An arginine in a loop of the target, an N-acetyltransferase domain-containing protein from Hyphomicrobiales, marked the site studied here. Around it, the site took in a partly hydrophobic helix, several acidic residues and an exposed phenylalanine on a strand.

Target sequence: MTKILETERLTLRTFKAADAPLVAEYVGNWNVCSMLSRVPYPYTREMADQWIAGHAASPDITCAIDFEDAFVGCIGQDQEFGYWLAEPFWGKGIMTEAARAFVSFLFEEKGMHDLASGYKKDNTASGAVLQKCGFEVAGEGTLFCLAQDKQIERWEVTTNRHIWEKVRKDW

The binder was a nanobody (VHH), numbered sequentially along its chain rather than by an antibody convention.

Starting sequence: QVQLVESGGGLVQPGRSLRLSCAASGYRISNNYLAWYRQAPGKQRELVASIYLEVFTKYADSVKGRFTISRDNGKNTVYLQMNSLKPEDTAVYYCNVDAGRYWGQGTQVTVSS

In silico complex, binder last:
Amino acid sequence: MTKILETERLTLRTFKAADAPLVAEYVGNWNVCSMLSRVPYPYTREMADQWIAGHAASPDITCAIDFEDAFVGCIGQDQEFGYWLAEPFWGKGIMTEAARAFVSFLFEEKGMHDLASGYKKDNTASGAVLQKCGFEVAGEGTLFCLAQDKQIERWEVTTNRHIWEKVRKDW
Amino acid sequence: QVQLVESGGGLVQPGRSLRLSCAASGYRISNNYLAWYRQAPGKQRELVASIYLEVFTKYADSVKGRFTISRDNGKNTVYLQMNSLKPEDTAVYYCNVDAGRYWGQGTQVTVSS
Repeated sequence: MTKILETERLTLRTFKAADAPLVAEYVGNWNVCSMLSRVPYPYTREMADQWIAGHAASPDITCAIDFEDAFVGCIGQDQEFGYWLAEPFWGKGIMTEAARAFVSFLFEEKGMHDLASGYKKDNTASGAVLQKCGFEVAGEGTLFCLAQDKQIERWEVTTNRHIWEKVRKDW
Repeated sequence: QVQLVESGGGLVQPGRSLRLSCAASGYRISNNYLAWYRQAPGKQRELVASIYLEVFTKYADSVKGRFTISRDNGKNTVYLQMNSLKPEDTAVYYCNVDAGRYWGQGTQVTVSS
């Protein structure tokens, strides 16, 4: 496994096969899964195994988040900036810490100019994390939420290097 | 910019087969949920088949056993093999990626005597 970056409390690293049981447990929790549009429910161990195995062939950047040597979540960049955190670890500032570091990595090390993301309109916690990273509402959209089996409304949000340079002064 | 181009539709007799293709550019299909939808005249667009990752497929009851969704990540293309076609399968077929975010323009399938 390869470490990608570290923060005060966190290590962001590549996934390993041994992560699959916890990925299945964490994502299989309805409170996590229902806030992810692109993930089916129930989420099985076999799905977690296949999802991790697919990372080696992908140019996308997908990181496991370790907090105090425990695997707790995921953050990545493919078509969008996205993340999830295991429910027991919510409310500890973990995702904001991970997201600010990962945004900086994307702009500084990966040469990104703009980033896009979105969140379910009623997922205000996710909106707060994105706002703290410099994302601003750019519009509205819909996605089909696989777990809820219905269309959901979302805020579309964007940030860019100029905004990031200004907001990171307060980080 | 993401672009999805469907092909392979046409007019065929009942009982025949067609294979639809959806070629993507500006979007890598390898890490995502992929689907085929269809819309018949006067009806709402409906899910026909979907695939998550490599092997986790779902089919509408009306096509189960006759249609097969597949993907070729190297060609960045998703397919729908349609066997034993029936007049009820007549519709415009749409490729969909990223959970409804990107849609193709559609390809017409007409099954008629």

Nothing was measured at the bench, and all structures and effects on binding were computed. Each mutant was built on and compared with the reference, the best design up to that point.

## Mutant 1: binder positions 31 and 53

In our computational screen, N31F+L53I was predicted to weaken binding. In CDR1, N31 had hydrogen-bonded to target S58 and D60, whereas phenylalanine could only pack, against W51, G54, H55 and S58. In CDR2, I53 kept leucine's contacts with target Q50 and W51 but missed M47. Either loss could have been responsible, and both replacements were discarded.

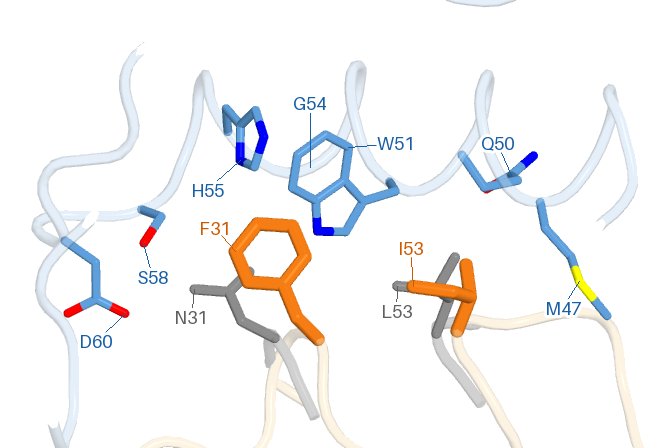
N31F+L53I near target M47, W51, S58 and D60, with old side chains in gray, new ones in orange and target residues in blue. Only one of the repeated predictions is pictured each time, with dashes for its possible hydrogen bonds; some don't hold up in repeat predictions, and the text doesn't count them.

## Mutant 2: binder position 28

Computationally, the binder carrying R28S bound less well than the reference. R28 of CDR1 had rested on target P59 and formed a salt bridge with D60. The short, neutral serine made no lasting contact, and binder N31 also lost its hydrogen bond to D60. In this background the loop apparently depended on its ties to the aspartate, so arginine stayed.

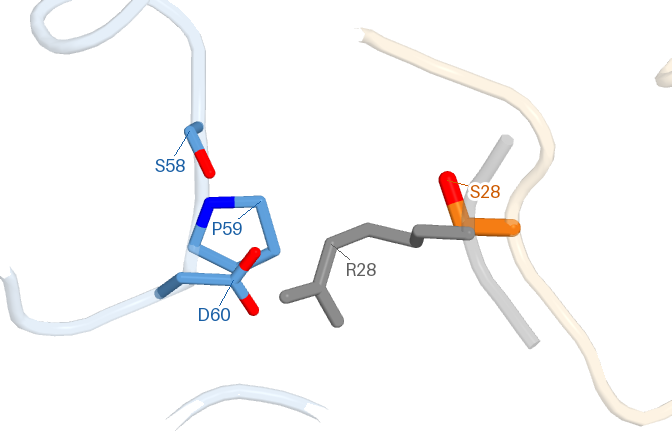
R28S beside target S58, P59 and D60.

## Mutant 3: binder positions 54, 98 and 99

With E54G+D98N+A99G, affinity was expected to hold roughly steady. Binder E54 had only grazed target Q50, so glycine gave up little. In CDR3, N98 exchanged the salt bridge to target R38 for a hydrogen bond, while G99 kept the backbone hydrogen bond to F144, which needs no side chain. Binder V55 gained packing on target Q50, and binder R101 moved away from the like charge of R38. Gains and losses may have cancelled, and the reference was retained.

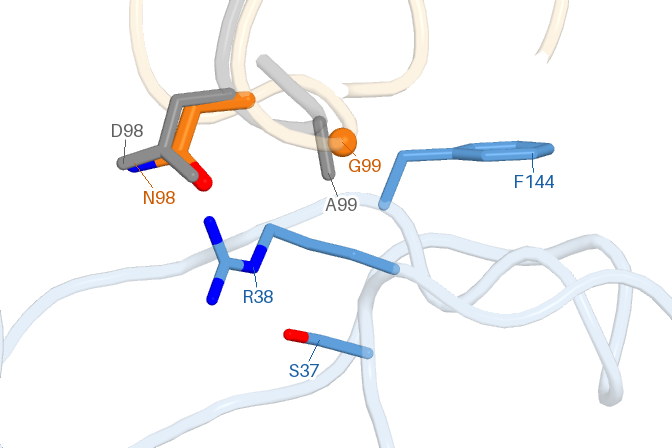
A99G and D98N near target S37, R38 and F144.

## Mutant 4: binder positions 30, 99 and 100

Variant S30I+A99V+G100Q behaved as an improved binder in the model. S30 and G100 had made no stable contacts. Now I30 lay against target A57 and S58, and Q100 packed on F144 and hydrogen-bonded to Q151. V99 packed against target R38, F144 and L146, where alanine had offered a backbone hydrogen bond. Binder N31 meanwhile left target D60 and touched G54. Larger side chains probably filled unused space, though their shares could not be separated. This mutant became the reference.

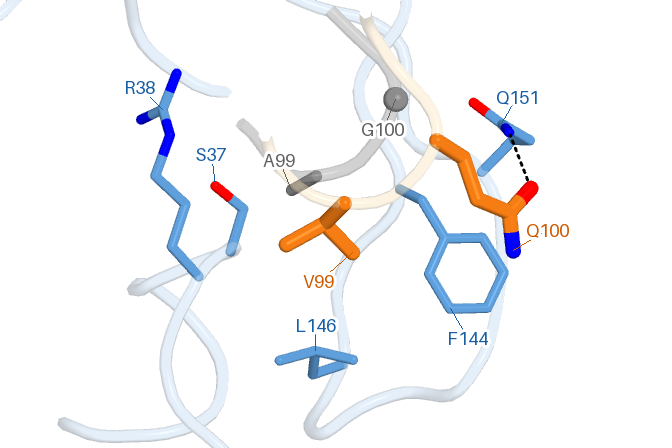
A99V and G100Q among target R38, F144, L146 and Q151.

## Mutant 5: binder positions 53 and 101

For the binder carrying L53F+R101N, predicted association was strongly disfavored. L53 had nestled against target M47, Q50 and W51, and R101 had paired with E80 and packed on L143. The mutant could not be placed reliably, so its contacts were unknown. A rigid ring might have crowded the helix, and asparagine could not form the salt bridge. Neither replacement was kept.

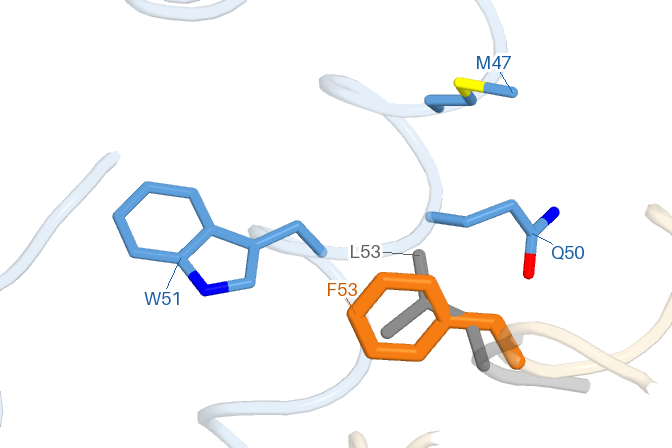
L53F beside target M47, Q50 and W51.

## Mutant 6: binder positions 27, 28 and 100

Y27S+R28Y+Q100V was predicted to weaken binding greatly. S27 lost tyrosine's packing on target Q79. The new Y28 took up that contact, but without arginine's hold on P59 and D60, and binder I30 and N31 came away from the target. V100 touched target L143, giving up the F144 packing and Q151 hydrogen bond. Disturbing both CDR1 and CDR3 probably explained the large loss, and the reference stood.

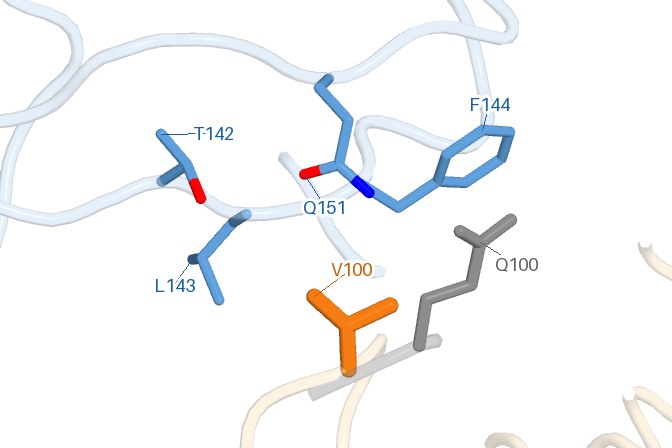
Q100V near target L143, F144 and Q151.

## Mutant 7: binder positions 30 and 100

By computation, I30M+Q100W compared unfavorably with the reference. M30 covered target A57 and S58 as isoleucine had, though with a more flexible side chain. W100 packed on target F144 and Q151 but made no hydrogen bond to the latter. The extra bulk may not have repaid that polar loss, although methionine could also have contributed. Both were dropped.

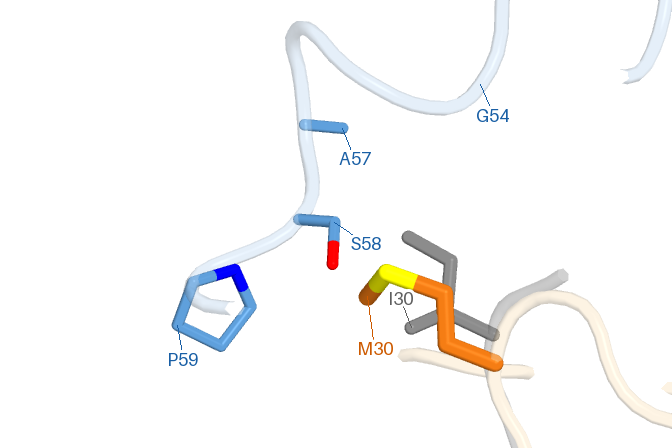
I30M beside target G54, A57, S58 and P59.

## Mutant 8: binder position 56

Affinity was expected to stay about level with F56L. In CDR2, phenylalanine had covered target E46, M47 and Q50, while leucine lay on P40 and M47. Binder V55 picked up target E46 and M47, and binder N31 hydrogen-bonded to H55, but I30 lost its packing. An aromatic ring thus seemed dispensable at position 56. With no net gain, the reference was unchanged.

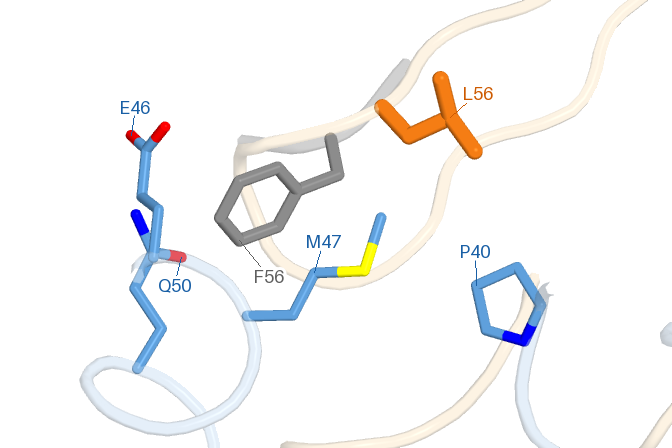
F56L near target P40, E46, M47 and Q50.

## Mutant 9: binder position 52

Variant Y52F was modelled as a compromised binder. This CDR2 replacement removed only a hydroxyl group. The ring still packed on target P40 and M47, but both the hydrogen bond and the packing with target Y43 disappeared. The hydroxyl therefore appeared to secure the ring against Y43, and tyrosine was retained.

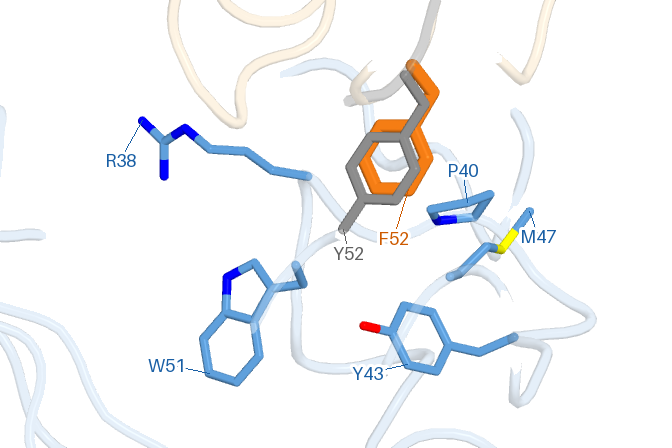
Y52F among target P40, Y43, M47 and W51.

## Mutant 10: binder position 28

For R28S, now made alongside I30, V99 and Q100, predicted association was favored over the reference. Serine again gave up the salt bridge to target D60, but this time stayed on P59. Binder I30 gained packing on target G54, and binder R101 on E80. Unlike in mutant 2, N31 had no bond to D60 left to lose. With I30 supporting the loop, a small residue may have let it settle closer, illustrating how a replacement depends on its background. This mutant became the reference.

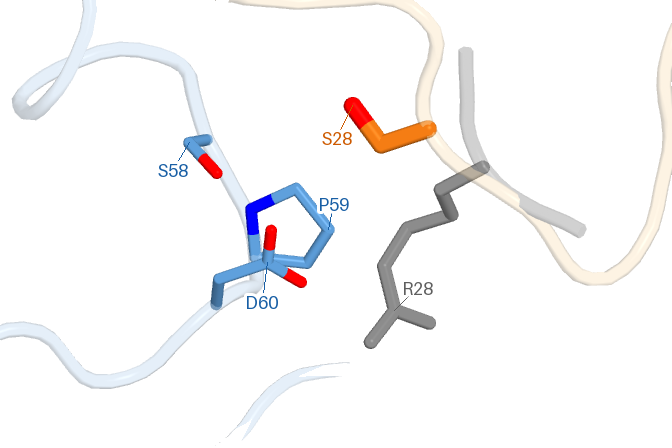
R28S next to target S58, P59 and D60.

## Mutant 11: binder positions 33 and 56

In the screen, Y33G+F56W was predicted to strengthen binding. G33 in CDR1 surrendered tyrosine's contact with target L146. W56 shifted from target E46 and Q50 toward P40, keeping M47. Binder V55 gained target E46 and M47, and binder Y52 reached V39. Leucine at 56 had caused a similar shift without benefit, so the gain might have come from the larger ring, the room left by glycine, or both. The pair was carried forward.

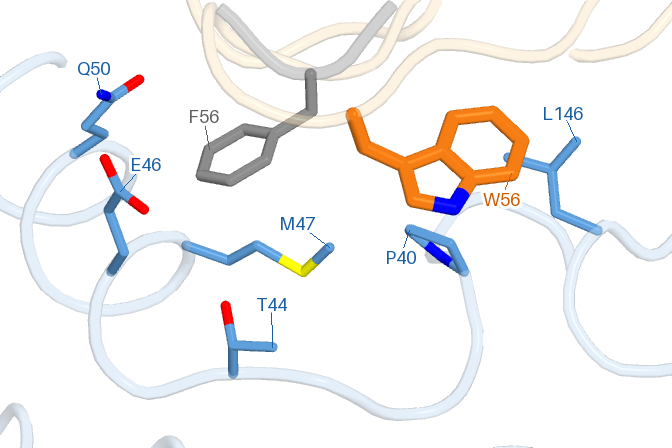
F56W near target P40, E46, M47 and L146.

## Mutant 12: binder positions 52, 99 and 101

Computationally, the binder carrying Y52F+V99L+R101S bound far less well than the reference. F52 remained well packed but lacked the hydrogen bond to target Y43. By now V99 had been touching target S37, R38, L143, F144 and L146, with a backbone hydrogen bond to F144, whereas leucine kept only R38. S101 lost target E80 and L143 and merely brushed E156. Binder D98 lost its salt bridge and Q100 its contacts. New contacts from binder N32, L47 and W56 apparently could not offset the dislodged CDR3, and the mutant was discarded.

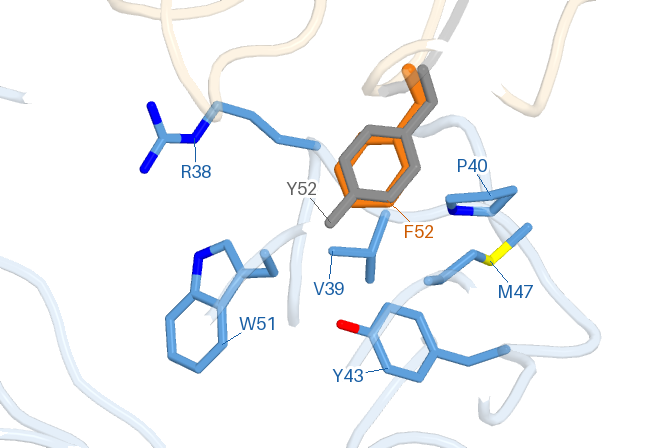
Y52F among target R38, V39, P40, Y43 and M47.

## Mutant 13: binder positions 31, 52 and 101

With N31F+Y52V+R101Q, affinity was expected to fall sharply. In the reference, N31 hydrogen-bonded to the backbone of target W51, Y52 to Y43, and R101 paired with E80. The replacements removed the chemistry behind a polar link in each CDR. No trustworthy complex emerged, so the damage could not be apportioned, and none was kept.

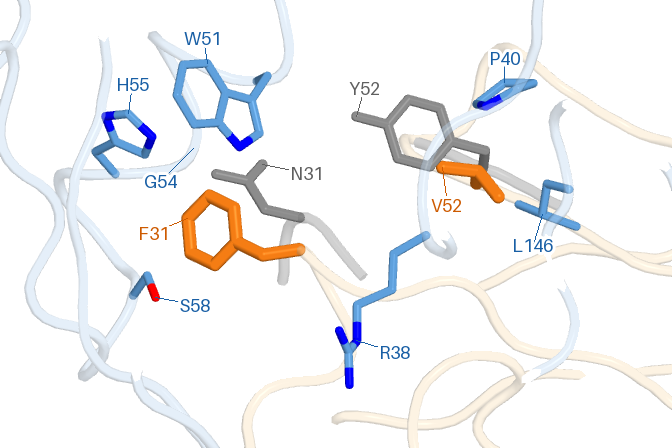
N31F and Y52V laid onto the reference pose, near target P40, W51, G54 and H55.

## Mutant 14: binder positions 27, 52 and 102

Variant Y27T+Y52K+Y102N behaved as a severely compromised binder in the model. Y27 had packed on target Q79, which Y102 of CDR3 only skimmed, and Y52 had lain against V39, P40, Y43 and M47. The mutant's position was too uncertain to reveal contacts. Lysine would plausibly suit that largely nonpolar patch poorly, especially near target R38, but its effect was not isolated. All three tyrosines stayed.

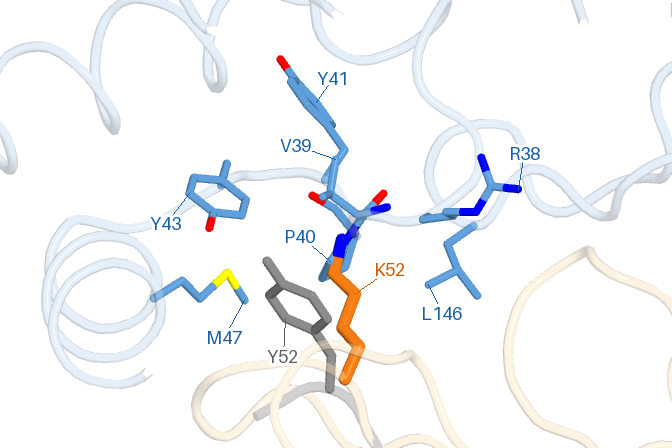
Y52K laid onto the reference pose, near target R38, P40, Y43 and M47.

## Mutant 15: binder positions 54 and 100

For E54V+Q100G, predicted association was heavily disfavored. E54 had made a hydrogen bond involving backbone with target Q50, which valine scarcely reached. G100 lost target F144 and Q151, binder R101 left L143, and the whole binder shifted. Since mutant 3 had tolerated losing glutamate in an earlier background, removal of Q100 was a plausible cause, though valine could not be excluded. The reference was retained.

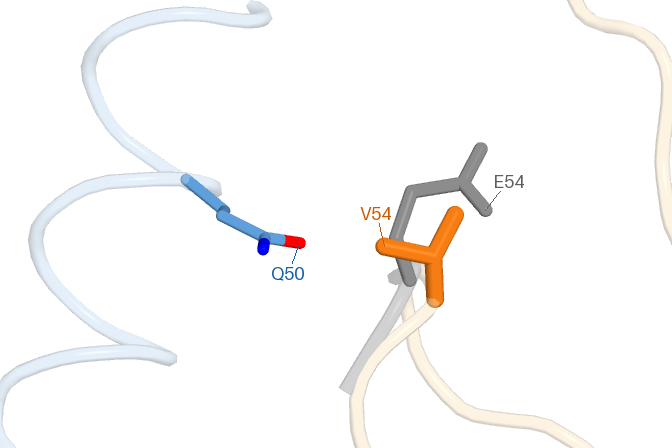
E54V beside target Q50.

## Mutant 16: binder position 31

N31G was predicted to weaken binding substantially. Asparagine had packed on target W51 and G54 and hydrogen-bonded to the W51 backbone, while glycine made no persistent contact. The effect reached CDR3, where V99 lost target S37, L143 and its backbone bond to F144. N31 thus seemed to help seat the entire binder, and it was kept.

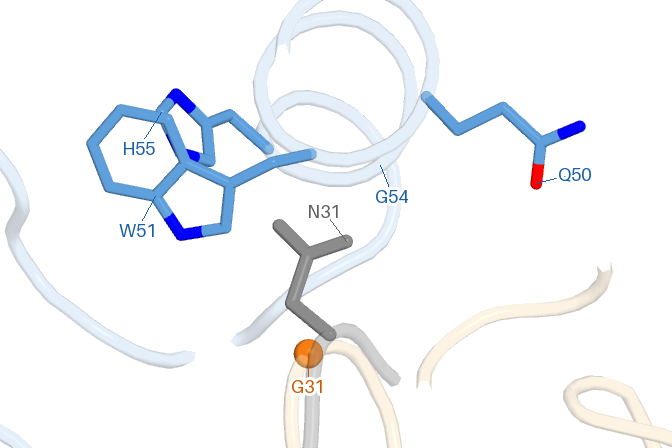
N31G near target Q50, W51, G54 and H55.

## What the predictions favored

The best design was mutant 11, predicted to bind far better than the start, with a confidently modelled interface. It carried R28S+S30I+Y33G+F56W+A99V+G100Q.

Final sequence: QVQLVESGGGLVQPGRSLRLSCAASGYSIINNGLAWYRQAPGKQRELVASIYLEVWTKYADSVKGRFTISRDNGKNTVYLQMNSLKPEDTAVYYCNVDVQRYWGQGTQVTVSS

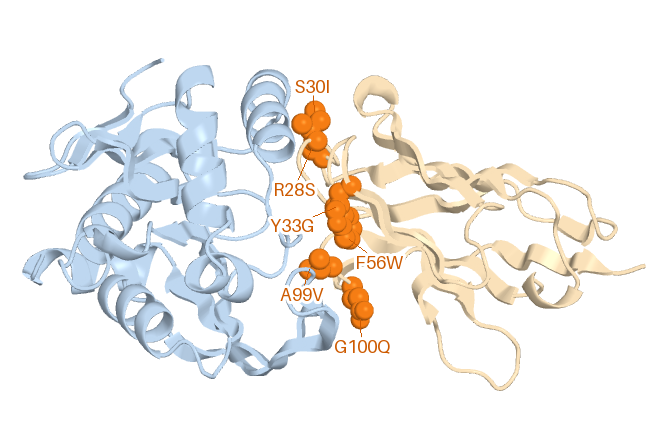
The final complex, with the target in pale blue, the binder in pale orange and side chains that differ from the start as orange spheres.

Along the target helix and adjoining loops, the predictions favored packing secured by hydrogen bonds. Single replacements gave the clearest evidence, supporting binder N31 against target W51 and binder Y52, with its hydroxyl, against Y43. Hydrophobic side chains at binder positions 30, 53 and 56 completed this surface, with Y27 on target Q79. Serine was preferred at 28 only in the later background containing I30.

In CDR3, evidence from combined replacements favored a compact valine at 99 and a hydrogen-bonding glutamine at 100, both against target F144. Binder D98 paired with target R38, although a mutant with asparagine there was tolerated. Binder R101 paired with target E80 despite the nearby positive charges of R38 and R154.

The predictions argued against glycine at binder position 31 and against removing the Y52 hydroxyl. More tentatively, they disfavored phenylalanine at 31, replacing Y27, L53, Q100 or R101, and enlarging V99.